An arginine on a β-strand of the target, a metallo-beta-lactamase domain-containing protein, sits where several segments of a 65-residue minibinder converge. All structures and effects described here come from computational prediction, and none is measured.

Target: MWSQWLAPDEQHRVPLACRCLLVREEDGRLILLEAGIGAFFAPELKARYGVVEDGHVLLDNLAAAGSSHEDIDVVILSHLHFDHVGGLLAAWDGGPARLLFPNARFVASRSAWQRAKEPHARDRASFIPELITLLENSDRLVLTDGETPDCLPADYRF

Starting binder: GITVDFDFDDEPGGSTTVTVRDDDEVLWRVTLANDDPEPITTPEVAGRTFYLLYSNRYYRDRRSQ

In silico complex, binder last:
Amino acid sequence: MWSQWLAPDEQHRVPLACRCLLVREEDGRLILLEAGIGAFFAPELKARYGVVEDGHVLLDNLAAAGSSHEDIDVVILSHLHFDHVGGLLAAWDGGPARLLFPNARFVASRSAWQRAKEPHARDRASFIPELITLLENSDRLVLTDGETPDCLPADYRF
Amino acid sequence: GITVDFDFDDEPGGSTTVTVRDDDEVLWRVTLANDDPEPITTPEVAGRTFYLLYSNRYYRDRRSQ
């Protein structure tokens, strides 16, 4: 283990995987809980936040599970910090941010959405302003105050 | 009703525990190291199939970022 006066101890950190849960309902509906951090950061920010993989790992794992982002009917987001929603964006390619999941409804609590639109100064950097705009313009954002939206099975609880 | 809980331990070598419940009954629970790259598929549970997916990894700086 390196001392504090040498290089930062970051090379001894274990990367943290972003976990997402895909649910296949009996009727074939596909529901994704969380979207992880994805691969949307430009190189400077990718290095700053220590994003490990260059590719979009969630998309690869959706394909391995027999699906694609285009097959997802609902995405549920517990909050809108970048490590839960960055996977909604295409991998960085030098151009503007691009929203994936073209057929999905995006479910979030109204309070989480409000926080993301008007963040406190202490956590403003944790949000992706471009994604907030893309979600709003998609017309597929569904906000809840705790009730189960109609796009989800009635026995889902928030 | 169905709920899903992610209990995340962000210490070095930490794990995430995913619990699926129907009300108070645990239908499924798994604990994975935070850097484990393998997806996990459940058998059908309460009419559903669950796929716990691995997504992109990132470093979390415990000293403030």

The arginine is target R19, approached by binder F6, T16, L32, A33 and D36. The binder's long fifth strand pairs with the target backbone from L16 to R24, while its first strand pairs with target D155 and R157. Each mutant is compared with the reference, the best design so far, initially the starting binder.

## A33→P + E44→R

Binder A33, on strand 3, hydrogen-bonds through its backbone to target R19, and E44, on strand 4, lies near target E26. This mutant's predicted binding outperforms the reference, and both mutations carry forward. P33 keeps the bond, and the backbone of binder E38 also reaches R19. R44 finds no lasting partner, so relief of repulsion from E26 is a plausible reason, though neither mutation is tested alone.

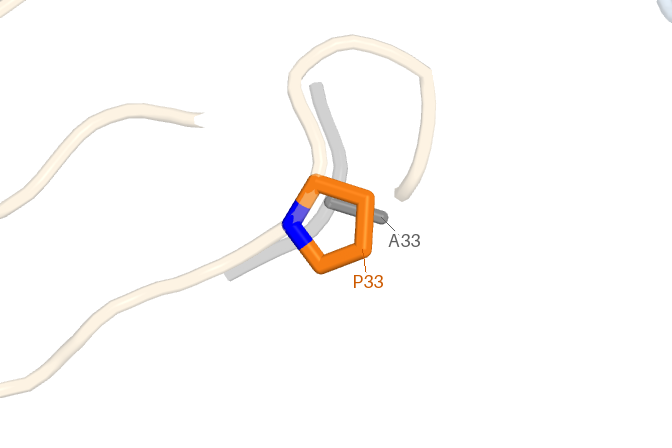
A33→P, with no target residue near enough to draw; close-ups show old side chains in gray, new ones in orange and target residues in blue. Only one of the repeated predictions is pictured each time, with dashes for its possible hydrogen bonds; only those that persist from model to model count as bonds in the text.

## E38→D + F50→R

The backbone of binder loop residue E38 bonds to target R19, and F50, on strand 5, rests against target L21 and V23. Should both mutations be made, predicted recognition deteriorates sharply. D38 only grazes R19. R50 still meets L21 and V23, but a charge is probably a poor substitute for an aromatic ring on this hydrophobic patch.

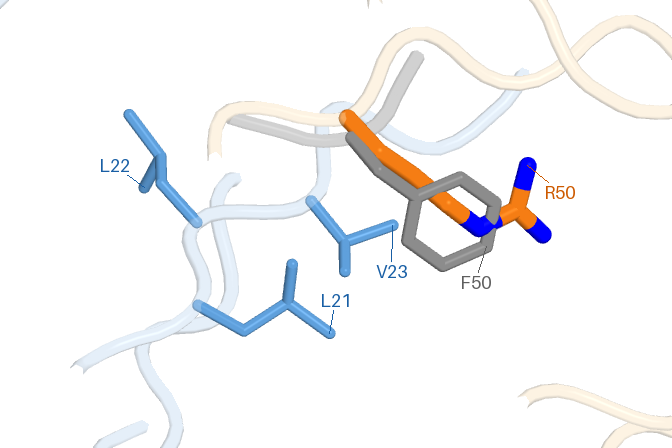
F50→R beside target L21, L22 and V23.

## G1→S + R48→P

Binder G1 brushes target D155 and R157. R48, at the start of strand 5, lies against target V23 and E25 and forms salt bridges with E25 and D155. Mutant vs. reference: much weaker in the prediction. S1 touches R157, while P48 retains only contact with E25. Losing both salt bridges is the likely cost, and proline may also distort the strand.

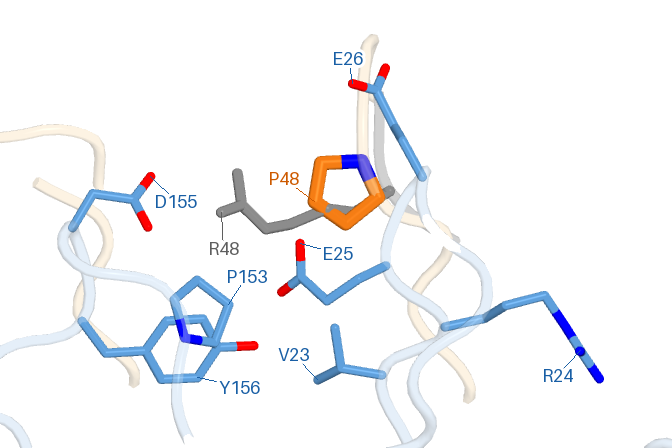
R48→P near target V23, E25 and D155.

## F6→Y + R57→H

Binder F6, on strand 1, contacts target R19 and E34. R57, on strand 5, touches target L16, A17 and V52 and forms a salt bridge with E53. Were the binder to take on both mutations, the expected result would be a loss of binding. Y6 no longer reaches E34. H57 fits the same site but trades the salt bridge for a hydrogen bond, which may hold E53 less firmly.

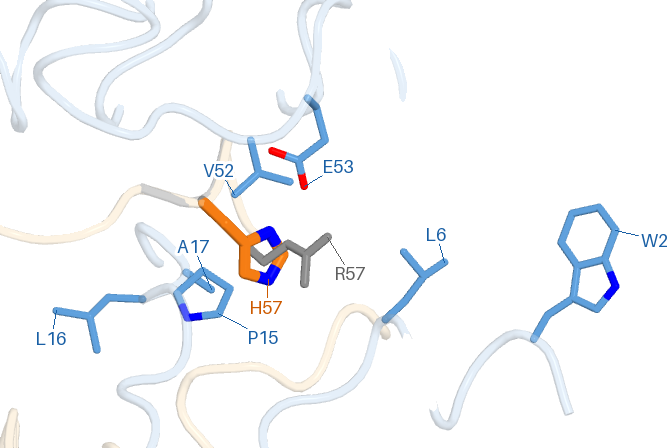
R57→H among target P15, L16, A17, V52 and E53.

## Y54→K + Y59→R

Here two strand 5 tyrosines are examined: Y54, against target V57 and N61, and Y59, spread over target R13, V14, P15, G50 and V52. Modelled binding is diminished. K54 keeps only V57, and R59 loses its side-chain contact with G50 and V52. Positive charges near target R19 and R13 may be unfavorable.

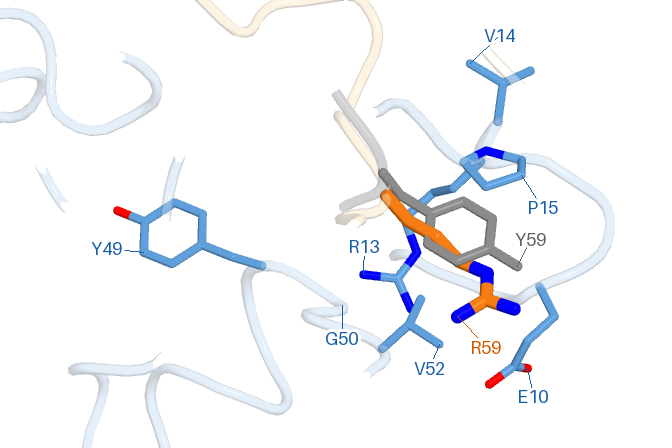
Y59→R near target R13, V14, P15, G50 and V52.

## L53→V + Y58→L

On strand 5, binder L53 nestles among target L22, L58, N61 and L62. Y58 contacts target C18, I37, V51 and D83, and hydrogen-bonds to D83. Following these mutations, the binder is predicted to bind far more weakly. Both positions keep their backbone pairing, but V53 misses all three leucines and the L58 side chain reaches only I37. The smaller residues probably leave both pockets underfilled.

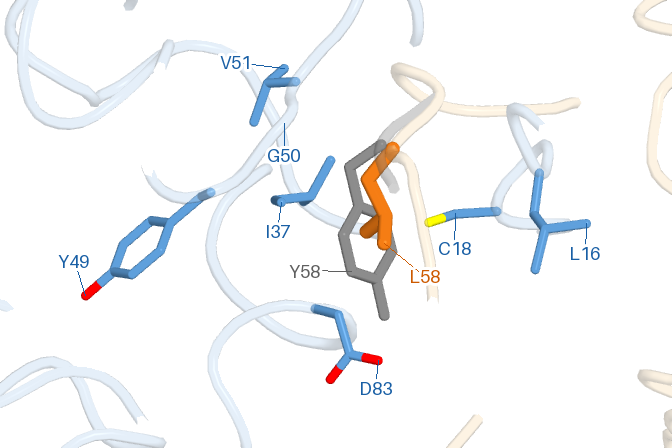
Y58→L among target C18, I37, V51 and D83.

## D10→L + P37→T

Binder D10 and P37 lie in loops, with no steady target contact. The mutant outperforms the reference in computed binding, and both mutations are kept. L10 meets target V14, and T37 grazes A17 and R19. Nearby, binder D35 gains contact with target P15, and D36 forms a salt bridge with R19. The added hydrophobic contact and a better-seated loop could each contribute.

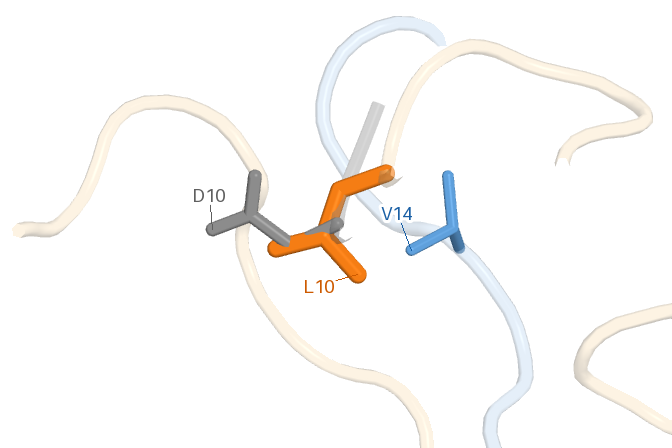
D10→L next to target V14.

## E25→R + Y54→R

Binder E25, on strand 3, has no stable partner, while Y54 now lies against target A17, R19, V57 and N61. With both changed, recognition is expected to deteriorate greatly. R25 remains out of contact. R54 gains a salt bridge with target E53 but leaves V57 and R19, and the backbone bonds from binder D36 and E38 to R19 disappear. A positive charge at 54 may unsettle the surroundings of that arginine.

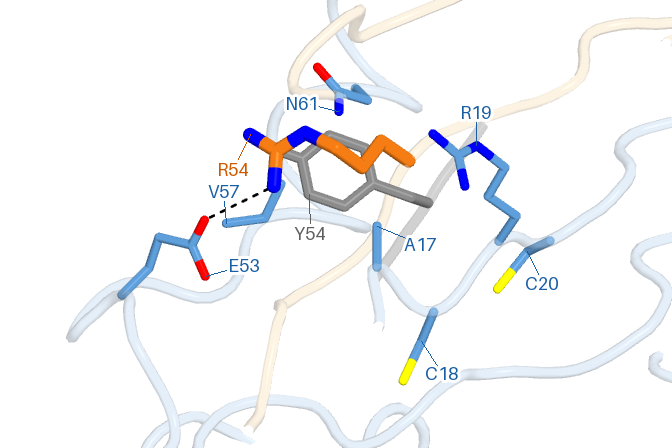
Y54→R near target A17, R19, E53, V57 and N61.

## E11→M + P12→W

Binder loop residues E11 and P12 only skim target V14. Mutant vs. reference: predicted to be weaker. W12 settles against V14, whereas M11 stays at the margin. Binder D36 loses its salt bridge to target R19, and F6 its contact with E34. Replacing the proline may reshape the loop at a cost greater than the added contact repays.

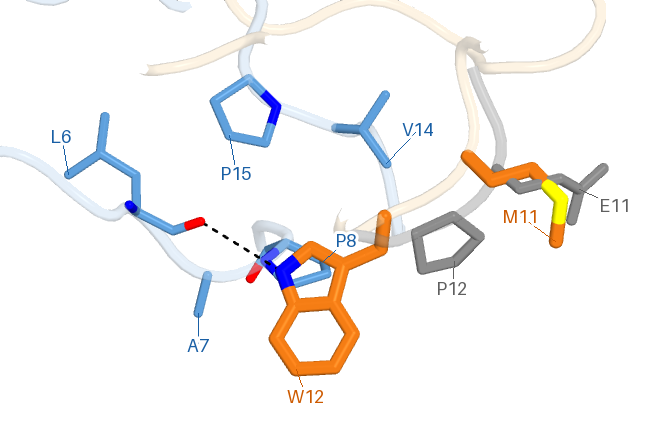
E11→M + P12→W near target V14 and P15.

## R48→Q + L52→F

Binder R48 bridges target E25 and D155, and L52, on the same strand, contacts target R19 and L21. Taking on both mutations would bring a large predicted loss of binding. No reliable binding mode emerges, so new contacts cannot be assigned. Glutamine, like proline earlier, removes the charge at 48, and phenylalanine may crowd position 52.

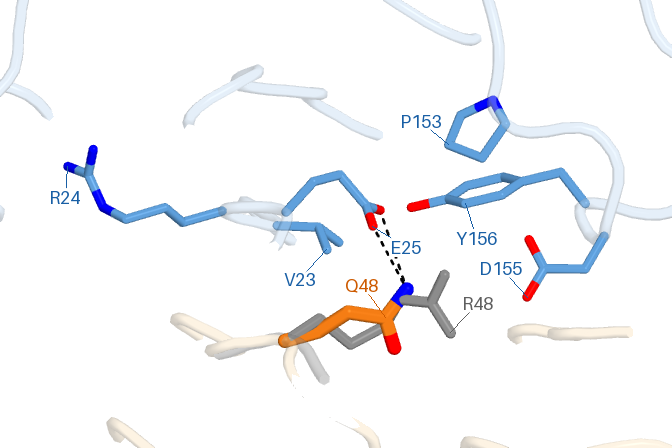
R48→Q near target V23, E25 and D155.

## N56→G + R57→K

On strand 5, binder N56 touches target G38 and V57 and hydrogen-bonds to the backbone of E53, G55 and V57. R57 forms its salt bridge with E53. Computed binding is diminished by this pair. G56 keeps only the backbone pairing with target C18, and K57, though still positive, loses E53. The binder's grip on this target loop probably loosens.

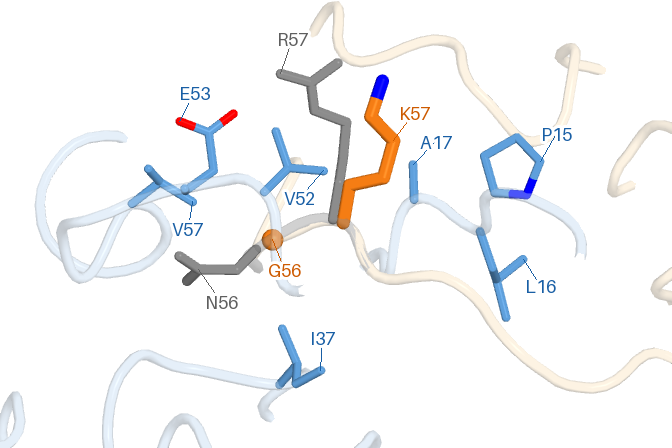
N56→G + R57→K near target A17, V52, E53 and V57.

## Y51→L + Y54→K

Binder Y51, on strand 5, pairs with and leans on target L22, while Y54 contacts A17, R19, V57 and N61. The mutant is predicted to bind much more weakly. L51 preserves the L22 contacts. K54 forms a salt bridge with target E53, but binder D36 loses its own with R19. This resembles the arginine mutant and again suggests that a positive charge suits 54 poorly, although L51 may share the cost.

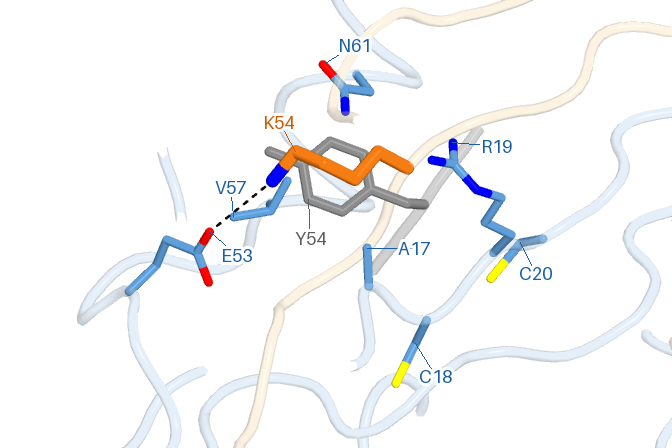
Y54→K near target A17, R19, E53, V57 and N61.

## P43→N + Y51→I

Binder P43, on strand 4, makes no lasting contact, and Y51 rests on target L22. Predicted binding outperforms the reference, so this mutant replaces it. N43 stays off the interface and I51 keeps the L22 contacts, while binder I40 gains target A64 and A65, and I2 gains Y156. The direct contacts do not explain the gain. Removing a proline and adding a β-branched residue may both stabilize the binder's sheet.

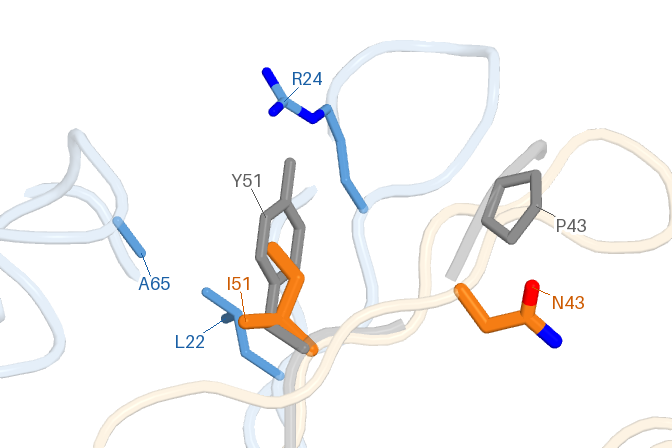
P43→N + Y51→I, with target L22, R24 and A65.

## T42→S + Y54→A

Binder T42, on strand 4, has no steady partner. In this reference, Y54 touches target A17, E53 and V57 and hydrogen-bonds to E53. Should both be replaced, predicted recognition continues about unaltered, and the reference stays. S42 adds no contact, and A54 keeps just the backbone bond to target N61. The ring appears dispensable, so the earlier losses more likely reflect the introduced charge or the accompanying mutations.

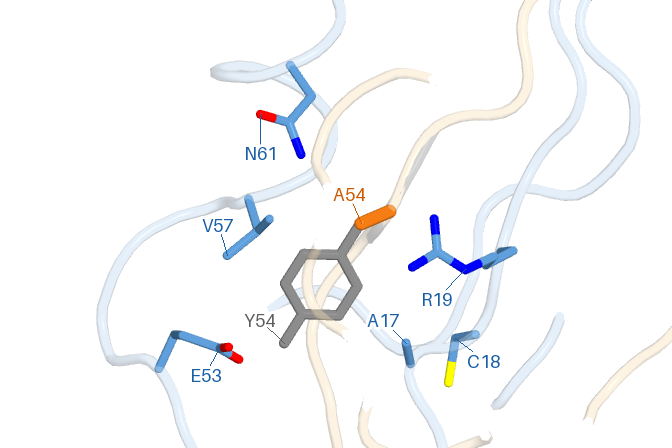
Y54→A near target A17, E53, V57 and N61.

## T41→V + Y54→A

Binder T41, also on strand 4, lacks steady contact, and Y54 again starts against target A17, E53 and V57. Mutant vs. reference: roughly equivalent in the model, so neither mutation is kept. V41 gains no partner, and A54 retains the N61 bond. Binder R57 forms a salt bridge with E53, which may offset the tyrosine's lost contacts.

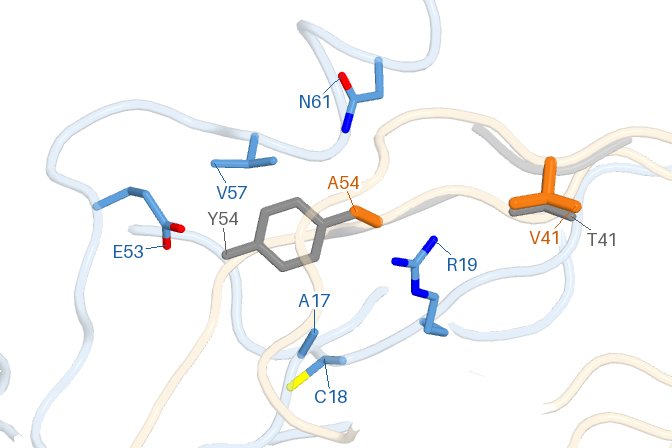
T41→V + Y54→A, with target A17, E53, V57 and N61.

## L32→F + D36→E

Binder L32, on strand 3, lies against target R19, and loop residue D36 holds it with a backbone bond and a salt bridge. Were both changed, the computed result would be a large loss of binding. F32 still touches R19, but E36 loses the salt bridge despite having the same charge. The space around R19 may not accommodate the larger side chains.

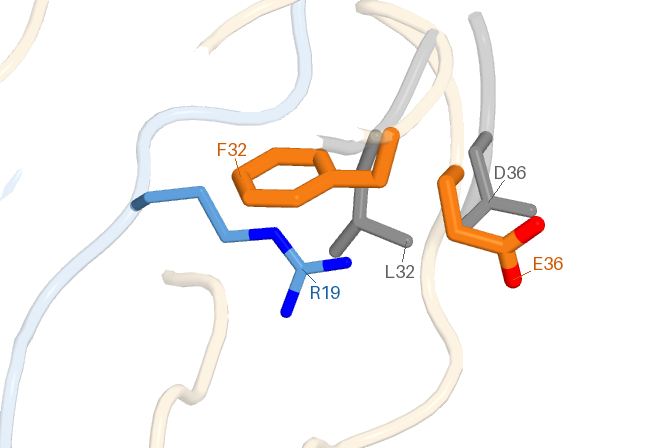
L32→F + D36→E around target R19.

## Final design and target preferences

The best design carries D10→L + A33→P + P37→T + P43→N + E44→R + Y51→I. Its predicted binding is far better than the starting binder's, and its interface is modelled with confidence.

Final binder: GITVDFDFDLEPGGSTTVTVRDDDEVLWRVTLPNDDTEPITTNRVAGRTFILLYSNRYYRDRRSQ

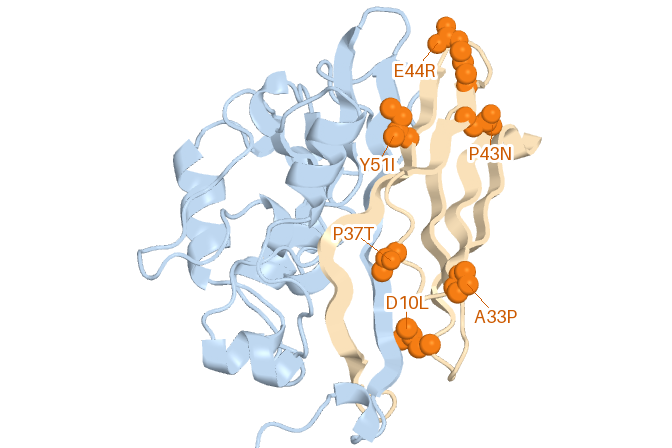
The final complex, with the target in pale blue, the binder in pale orange and side chains that differ from the start as orange spheres.

Because every mutant changes two positions, single-residue preferences are inferences. The predictions favor a long binder strand paired with the target backbone, with F50 covering target L21 and V23, L53 filling the leucine pocket, and Y58 reaching D83. Its polar anchors are R48 for target E25 and D155, and N56 and R57 for the loop around E53. Target R19 appears best served by binder F6, L32, L52 and the short acid D36. The favored design also has leucine at 10, near target V14 and L16, and isoleucine at 51, against L22. Position 54 tolerates tyrosine or alanine.

The predictions disfavor positive charges at 50, 54 and 59, loss of the charge at 48, smaller side chains at 53, 56 and 58, and extra bulk around target R19 or in the binder loop at 11 and 12. An acid at 44, facing target E26, is probably also best avoided.